A phenylalanine on one of the target's strands, set among leucines and isoleucines, marks the hydrophobic face against which this 74-residue minibinder lays its helices. The target is a bacterial type II secretion system protein E domain-containing protein. Every structure and binding effect here is computed, and none is measured.

Target sequence: MHTSSFGAALHSAVREDPDVILVGELRDYETISLAVTAAETGILIFGTLHANGSAVTVDRIINVFPGSLQPRIRSMLSSSLRGVISQQLVRRADGKGRLAALEILVNTPAVANLIREGKTDMVYNVIQSSSALGMQSLDSCLRKFVQEKMITGNEAYEKAVSKQDFVSLCEQE

Starting binder: GRGGQDDIPYEEDRKELEDLLAALKENAEEVLPKLKEWKEKVDNAKSPAEMAAVLREIAAYFQELVDEYQRRRQ

Co-folded model of the target and the binder:
Amino acid sequence: MHTSSFGAALHSAVREDPDVILVGELRDYETISLAVTAAETGILIFGTLHANGSAVTVDRIINVFPGSLQPRIRSMLSSSLRGVISQQLVRRADGKGRLAALEILVNTPAVANLIREGKTDMVYNVIQSSSALGMQSLDSCLRKFVQEKMITGNEAYEKAVSKQDFVSLCEQE
Amino acid sequence: GRGGQDDIPYEEDRKELEDLLAALKENAEEVLPKLKEWKEKVDNAKSPAEMAAVLREIAAYFQELVDEYQRRRQ
Repeated sequence: MHTSSFGAALHSAVREDPDVILVGELRDYETISLAVTAAETGILIFGTLHANGSAVTVDRIINVFPGSLQPRIRSMLSSSLRGVISQQLVRRADGKGRLAALEILVNTPAVANLIREGKTDMVYNVIQSSSALGMQSLDSCLRKFVQEKMITGNEAYEKAVSKQDFVSLCEQE
Repeated sequence: GRGGQDDIPYEEDRKELEDLLAALKENAEEVLPKLKEWKEKVDNAKSPAEMAAVLREIAAYFQELVDEYQRRRQ
């Protein structure tokens, strides 16, 4: 995949005043900068990233920028981010393929405050305490899959954020 | 390897992302109306729970798109 072709597509779409843009991979400064800027103008940006977890995703976006710009980017992202989907493919216990375990982050005022203040390390905790708001941590998804016998305890342990919480599930099987 | 997110460490995860990107490009005519539909749902979401439901719908669609793409390649 050639990064310049996605950058050119983004520029062209913005000039044509679209409602929505899909950016392939958000990997470099130029692409991420354009995506963040477009999102502030009310365009919905769908982007993909190679990152492990919703908080890591937010950090990856911010950290592509020089340190002097990061406070501004945190402010922009805290107001324009709508949500993050973090996915892990886990092997089914029956050996018949894989399941998608999802972490779902919604940018609520609490999350936005953490992003603005640079406290993205606390985002995972907010997700865990916000299940009533529809958010879902990866570990809670994995735990449900094990409880429903869709994946093994070993598979959940391998993918878990807090591996210690899954040690006993491995010992049972 | 997934749309809108992250699993960094291995070439298998990189392959999943590349397959997603290829599937999106190959199915662009189907995907664009979906993105516009989701824009409306995102703009009209009245609660974090409604937003989360939209995100789950998006994740399911992208995963099915990847699965179909991979099935044709086996």

Each candidate is made from the incumbent, the best design so far, and compared with it. All substitutions are in the binder.

Can Val42→Tyr and Ile58→Val be regarded as beneficial, given that Val42 rests on the target's Leu44 and Arg82, and Ile58 on its Phe46 and Ile85? No, they are predicted to be detrimental. Both positions keep those partners, but the backbone hydrogen bond from position 42 to target Arg82 disappears. The tyrosine may be too bulky.

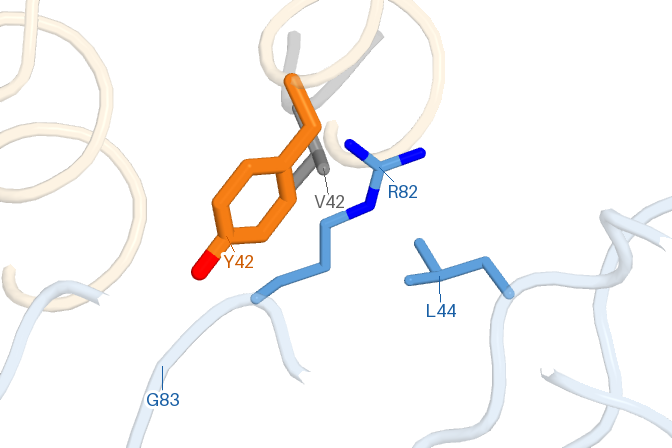
Val42→Tyr is shown beside target Leu44, Arg82 and Gly83, with the old side chain gray, the new one orange and target residues blue. Each close-up shows one of several predicted models, with close polar atoms joined by dashes; the description keeps to bonds found in a majority of the models.

Do Arg14→Phe and Leu35→Arg favour binding, when Arg14 forms a salt bridge with target Glu25 and Leu35 covers target Val20, Leu22 and Phe46? They are predicted to disfavour it strongly. Phe14 keeps contact with target His50 but cannot form the bridge, and Arg35 reaches only Val20 of its former partners. Losing a charge pair and putting a charge on a hydrophobic patch could both hurt.

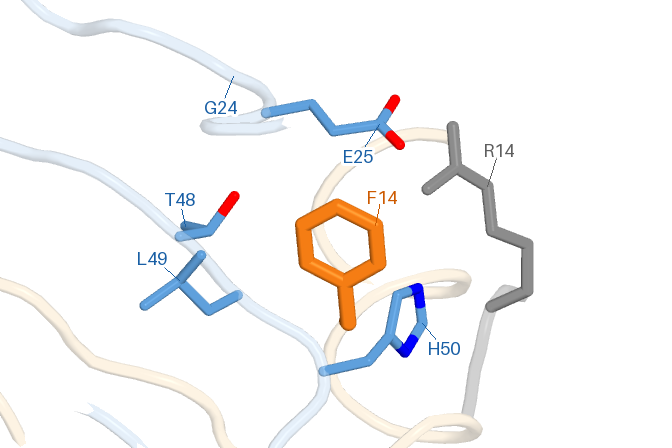
Arg14→Phe appears near target Glu25 and His50, with the old binder laid onto the new pose.

Does Asp7→Tyr with Leu17→His outperform the incumbent, whose Asp7 only grazes the target and whose Leu17 lies against target Glu25 and His50? No, they are predicted to bind alike, and the incumbent stays. In a shifted pose, Tyr7 finds no lasting partner. His17 gains a hydrogen bond to target Thr48, perhaps offsetting the loss of binder Arg14's salt bridge.

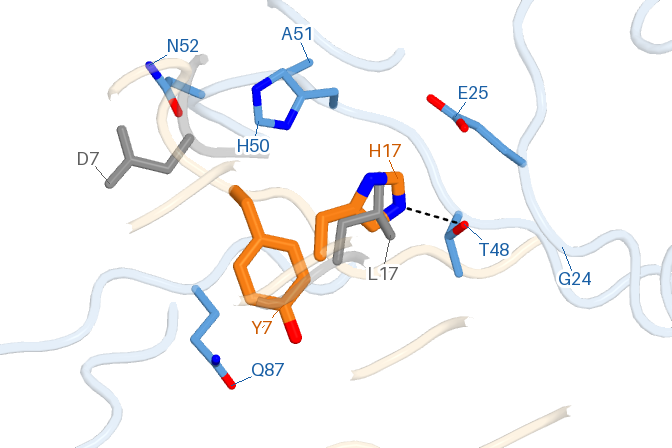
Asp7→Tyr and Leu17→His are shown with target Glu25, Thr48 and His50.

Do Gln5→Gly and Asp7→Val make the association less stable, where Gln5 bonds backbone to backbone with target Ile85 and Asp7 is hardly engaged? No, the modelled association becomes more stable, and this candidate is the new incumbent. The pose shifts, giving backbone hydrogen bonds from Gly5 to target Ala39 and from Val7 to target Ser80 and Arg82. Binder Asp6 also gains a salt bridge with that arginine. Together, the substitutions seem to seat the binder's N-terminal strand better.

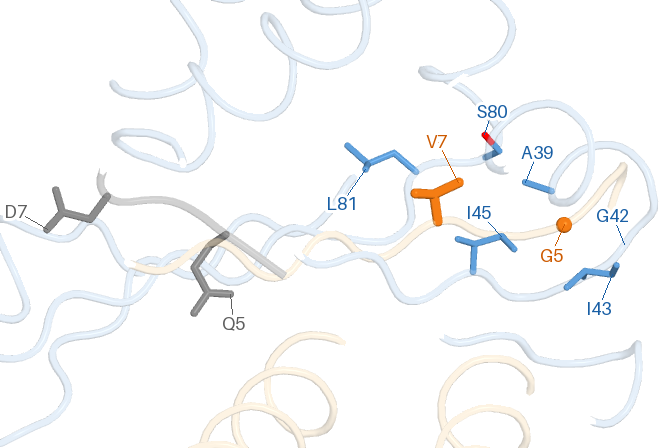
Gln5→Gly and Asp7→Val appear near target Ala39 and Ser80, with the old binder laid onto the new pose.

Are Glu18→Ile and Leu55→Phe beneficial, with Glu18 making no steady contact and Leu55 nestled against target Gly83, Ile85 and Ile104? No, predicted binding suffers. Ile18 remains unengaged, while Phe55 additionally reaches target Arg82 and Val106. Binder Met51 loses touch with that arginine, so the ring may be crowding its neighbour.

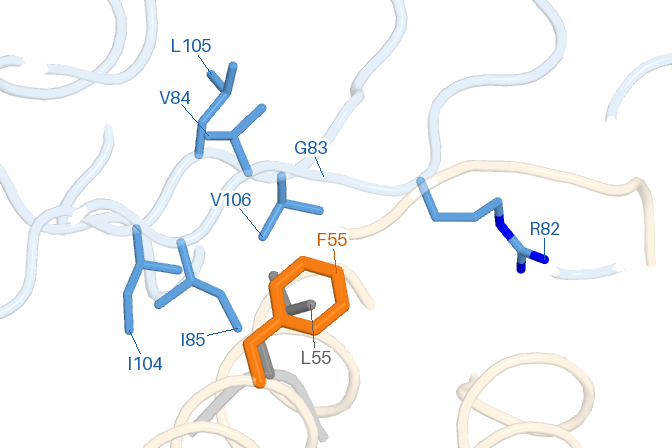
Leu55→Phe is shown among target Arg82, Ile85, Ile104 and Val106.

Is binding favoured or disfavoured by Tyr10→Met and Leu21→Phe, when Tyr10 touches target Thr48 and Ile85 and hydrogen-bonds to target Gln87, and Leu21 meets target Phe6 and Gly24? It is heavily disfavoured in the prediction. The pose moves, Met10 keeps only a backbone bond to target Leu49, and binder Asp6 loses its salt bridge. Phe21 spreads onto target Glu25 and Thr48, apparently without making up for the loosened strand.

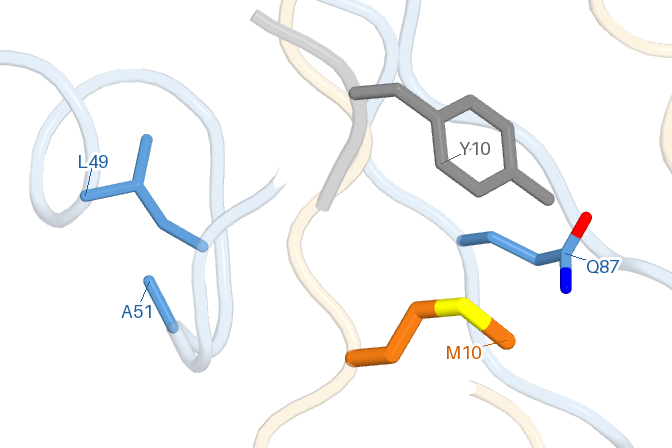
Tyr10→Met appears near target Leu49, Ala51 and Gln87, with the old binder laid onto the new pose.

Does Leu55→Lys with Phe62→Leu outperform the incumbent, in which Leu55 sits on target Ile85 and Ile104 and Phe62 brushes target Leu22? No, it is predicted to underperform badly. No reliable pose emerges, so its contacts cannot be described. The cost of burying a lysine among hydrophobic residues is a plausible cause.

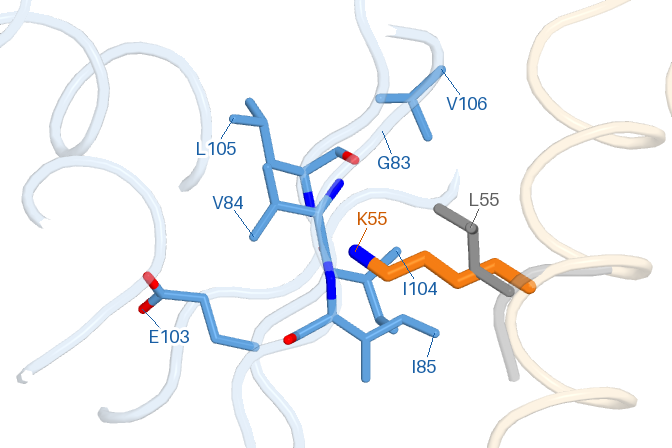
Leu55→Lys is shown near target Ile85 and Ile104, with the variant laid onto the earlier pose.

Do Gly5→Gln and Leu32→Ala destabilise the association, given Gly5's backbone bond to target Ala39 and Leu32's lack of a steady partner? Yes, it is expected to be less stable. Gln5 trades that bond for contact with target Ser80, binder Asp6 loses its backbone bond to target Ile43, and Ala32 touches target Ala13. Restoring a side chain at position 5 may disturb strand pairing.

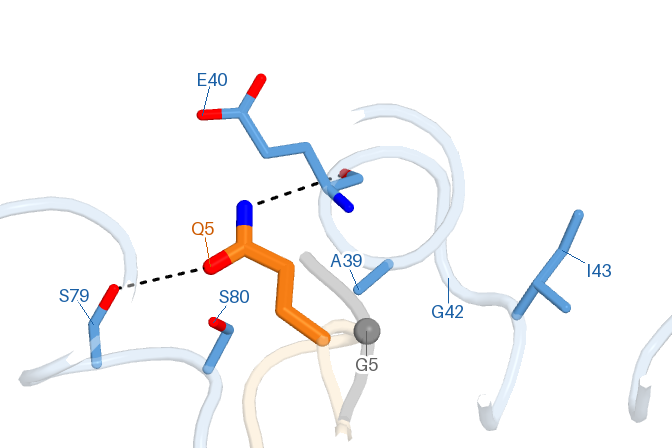
Gly5→Gln is shown beside target Ala39, Ile43 and Ser80.

Can Val7→Tyr and Pro48→Phe be counted as beneficial, where Val7 pairs with the backbone of target Ser80 and Arg82, and Pro48 leans on target Thr108 and Leu133? No, their computed effect is detrimental. Yet Tyr7 reaches a hydrophobic cluster including target Leu26, Ile61 and Leu77, and Phe48 adds target Val106 and Pro109. Binder Asp6 again loses its bond to target Ile43, hinting that the extra bulk strains the fit.

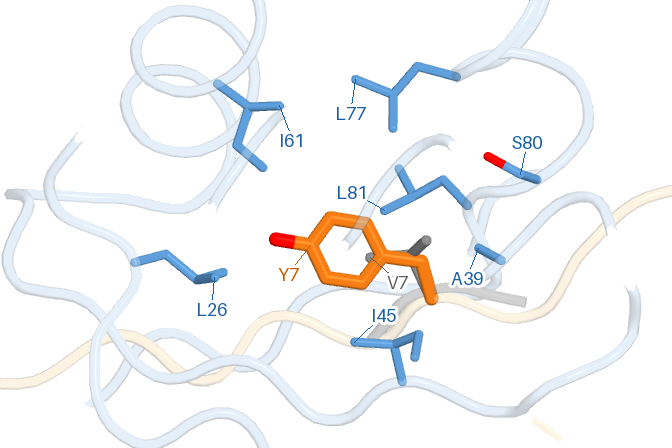
Val7→Tyr is shown among target Leu26, Ile45, Ile61 and Leu77.

Do Ile8→Gln and Tyr10→Lys favour binding, when Ile8 lies on target Leu44 and Phe46, Tyr10 lies on target Thr48 and Ile85, and both pair with the target's backbone? They are predicted to disfavour it. The pose shifts, leaving Gln8 just skimming target Gln88 and Lys10 without a steady contact. Flexible polar side chains probably suit this largely hydrophobic stretch poorly.

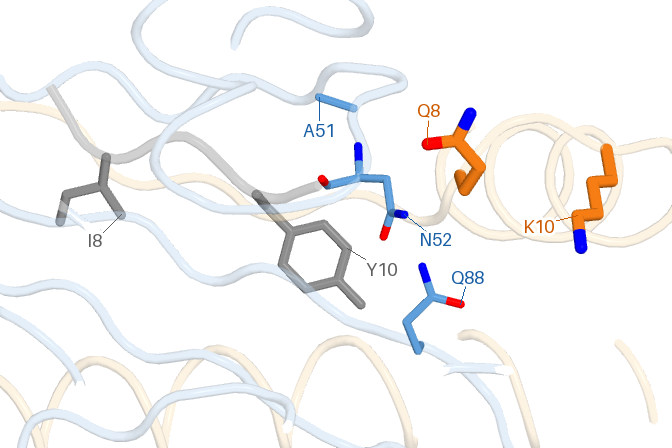
Ile8→Gln and Tyr10→Lys appear with target Ala51, Asn52 and Gln88, with the old binder laid onto the new pose.

Does Asp6→Thr with Arg56→Val outperform the incumbent, whose Asp6 forms a salt bridge with target Arg82 and whose Arg56 hydrogen-bonds to the backbone of target Gly134? No, it underperforms in predicted binding. Thr6 moves to target Phe46 and Gly47, and binder Val7 loses its backbone bonds to target Ser80 and Arg82. Val56 touches target Leu102 and Ile104 but makes no hydrogen bond. Either the displaced strand or the missing polar contacts could be responsible.

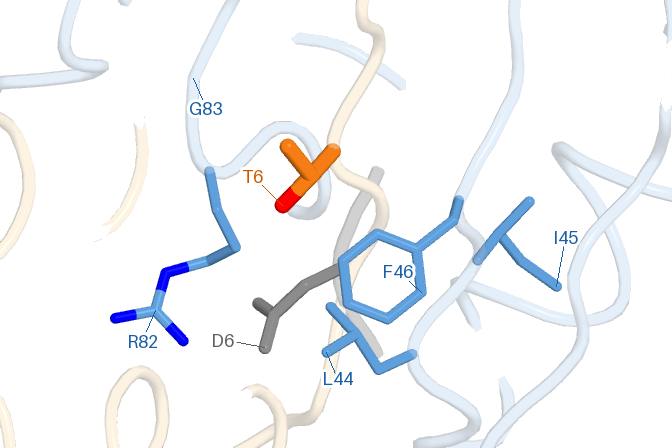
Asp6→Thr appears near target Phe46 and Arg82, with the old binder laid onto the new pose.

Do Tyr10→Gln and Ala52→Val weaken the association, with Tyr10 paired to the backbone of target Gly47 and Leu49, and Ala52 against target Gly134? Yes, it is predicted to be far less stable. Val52 adds contact with target Ile104, but the pose changes, Gln10 has no lasting partner and binder Asp6 loses its salt bridge. An unseated strand is again the likely explanation.

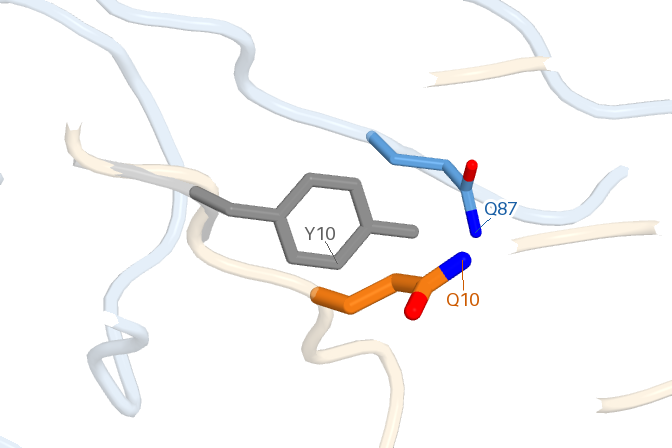
Tyr10→Gln appears with target Gln87, with the old binder laid onto the new pose.

Are Gly5→Met and Val42→Ile beneficial, given that Gly5 bonds to the backbone of target Ala39 and Val42 rests on target Arg82? No, they are expected to harm binding. Met5 tucks against target Ile45 and Leu81, and Ile42 meets target Phe46. The strand slides, however, so that binder Gly4 takes over Asp6's pairing with target Ile43, and Asp6's salt bridge breaks. This rearrangement may cost more than the new packing returns.

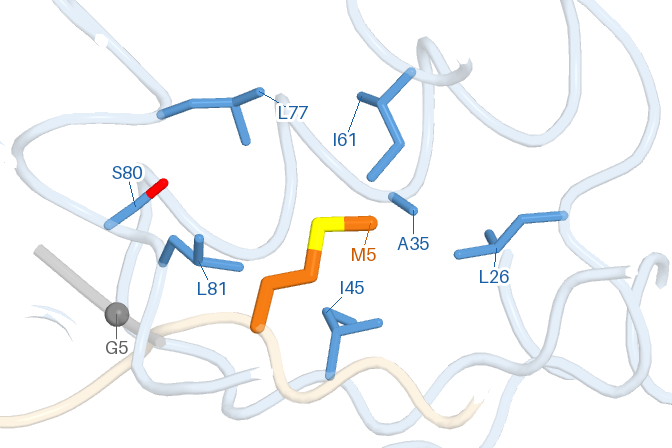
Gly5→Met appears near target Ile45, Ser80 and Leu81, with the old binder laid onto the new pose.

Is binding favoured or disfavoured by Pro9→Leu and Tyr10→Ala, when Pro9 sits among target Thr57, Ile61, Leu81 and Val84, and Tyr10 pairs with target Gly47 and Leu49? It is predicted to be favoured, and this candidate becomes the incumbent. Leu9 takes over the pairing with target Gly47 and Leu49, Ala10 bonds to the backbone of target Ile85 and Gln87, and binder Gly5 now pairs with target Ile43 and Ile45. Proline lacks a backbone NH, so replacing it may allow this new alignment, in which a small residue fits position 10. Neither substitution is tested alone.

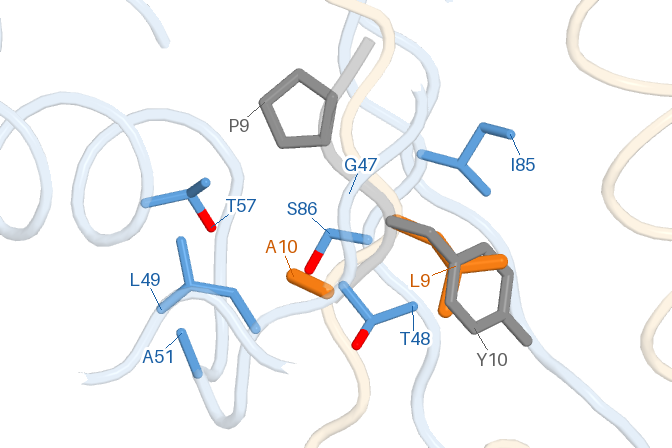
Pro9→Leu and Tyr10→Ala are shown with target Gly47, Leu49, Ala51 and Ile85.

Does Glu11→Gln with Lys39→Arg outperform the incumbent, where Glu11 hydrogen-bonds to target Gln87 and Lys39 lies along target Asp19, Val20 and Leu44? No, their computed binding is alike, and neither substitution is kept. Gln11 lets go of that glutamine but retains its backbone pairing, while Arg39 bonds to the backbone of target Asp19 and Gly42. The gains and losses may cancel.

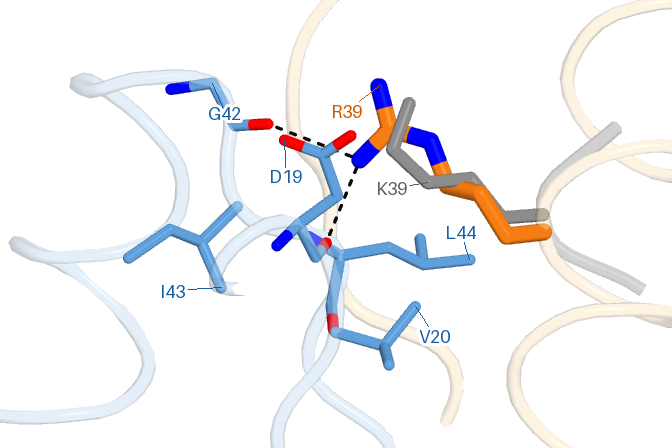
Lys39→Arg is shown beside target Asp19, Val20, Gly42 and Leu44.

Do Asp6→Met and Lys15→Glu make the association less stable, now that Asp6 pairs with target Ser80, Arg82 and Gly83, while Lys15 has no steady contact? No, predicted stability is about the same, and the incumbent stays. Met6 preserves the backbone bonds and adds contact with target Val36, Ala39 and Ile45. In this alignment, the backbone at position 6 seems to matter more than its side chain.

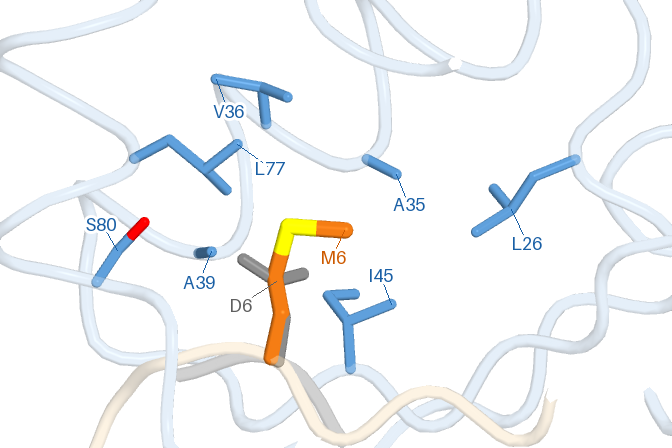
Asp6→Met is shown among target Val36, Ala39, Ile45 and Ser80.

Can Leu9→Val and Ala10→Tyr be regarded as beneficial, with Leu9 paired to target Gly47 and Leu49, and Ala10 to target Ile85 and Gln87? No, they are predicted to be inconsequential and are not carried forward. The strand shifts, pairing Val9 with target Gly83 and Ile85 and returning Tyr10 to target Gly47 and Leu49. Without the proline, either alignment appears workable.

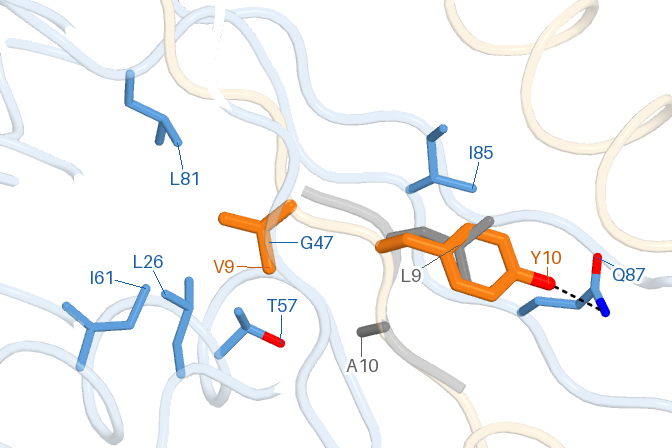
Leu9→Val and Ala10→Tyr are shown with target Gly47, Thr57, Ile85 and Gln87.

Do Gly3→Leu and Gly5→Trp favour binding, when Gly3 only brushes the target around its Gly42, and Gly5 pairs with target Ile43 and Ile45? They are predicted to disfavour it. Both new residues make only glancing contact, position 5 loses its pairing, and binder Gly4 loses a hydrogen bond to target Arg82. The tryptophan probably holds the backbone too far from its partner strand.

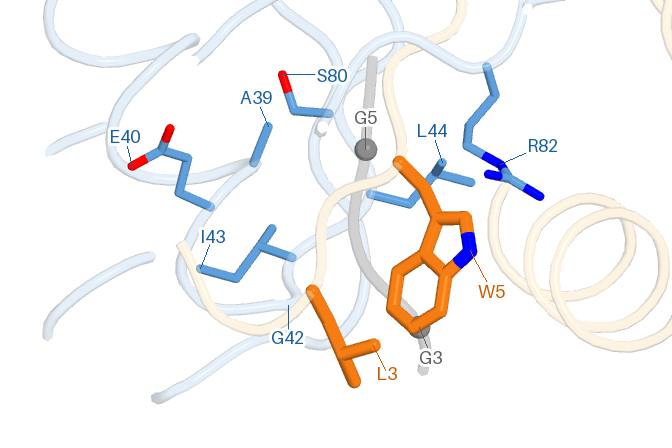
Gly3→Leu and Gly5→Trp are shown near target Ala39, Gly42, Ile43 and Arg82.

Which design comes out best overall? It is the one carrying Gln5→Gly, Asp7→Val, Pro9→Leu and Tyr10→Ala, which is predicted to bind far better than the start, with a confidently modelled interface.

Final binder: GRGGGDVILAEEDRKELEDLLAALKENAEEVLPKLKEWKEKVDNAKSPAEMAAVLREIAAYFQELVDEYQRRRQ

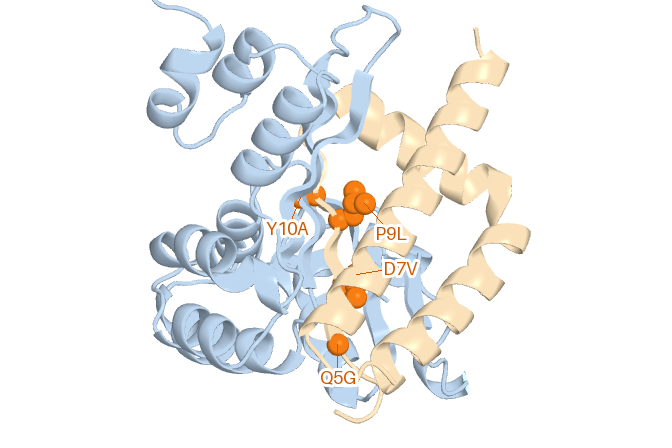
The whole final complex is shown with the target pale blue, the binder pale orange and the side chains that differ from the start as orange spheres.

What, then, does this target want from a binder? The predictions favour a strand, binder positions 5 to 11, that hydrogen-bonds through its backbone to target Ile43 through Ala51 on one side and target Ser80 through Gln87 on the other. They prefer glycine at 5 and moderately sized hydrophobic residues at 7, 8 and 9. Position 10 appears to depend on its neighbour, taking alanine after leucine or tyrosine after valine, while position 6 accepts aspartate or methionine in the final alignment.

On the helices, the favoured design keeps binder Leu35 and Trp38 over target Phe46, Val42 against target Leu44 and Arg82, and Leu55 against target Ile85 and Ile104. Binder Arg14 pairs with target Glu25, and Arg56 bonds to the backbone of target Gly134. Because substitutions come in pairs, single-position preferences remain inferences. With that caution, the predictions argue against charges at binder positions 35 and 55, extra bulk at 5, 7, 42 and 55, and long flexible side chains at 8 and 10, at least beside a proline at 9.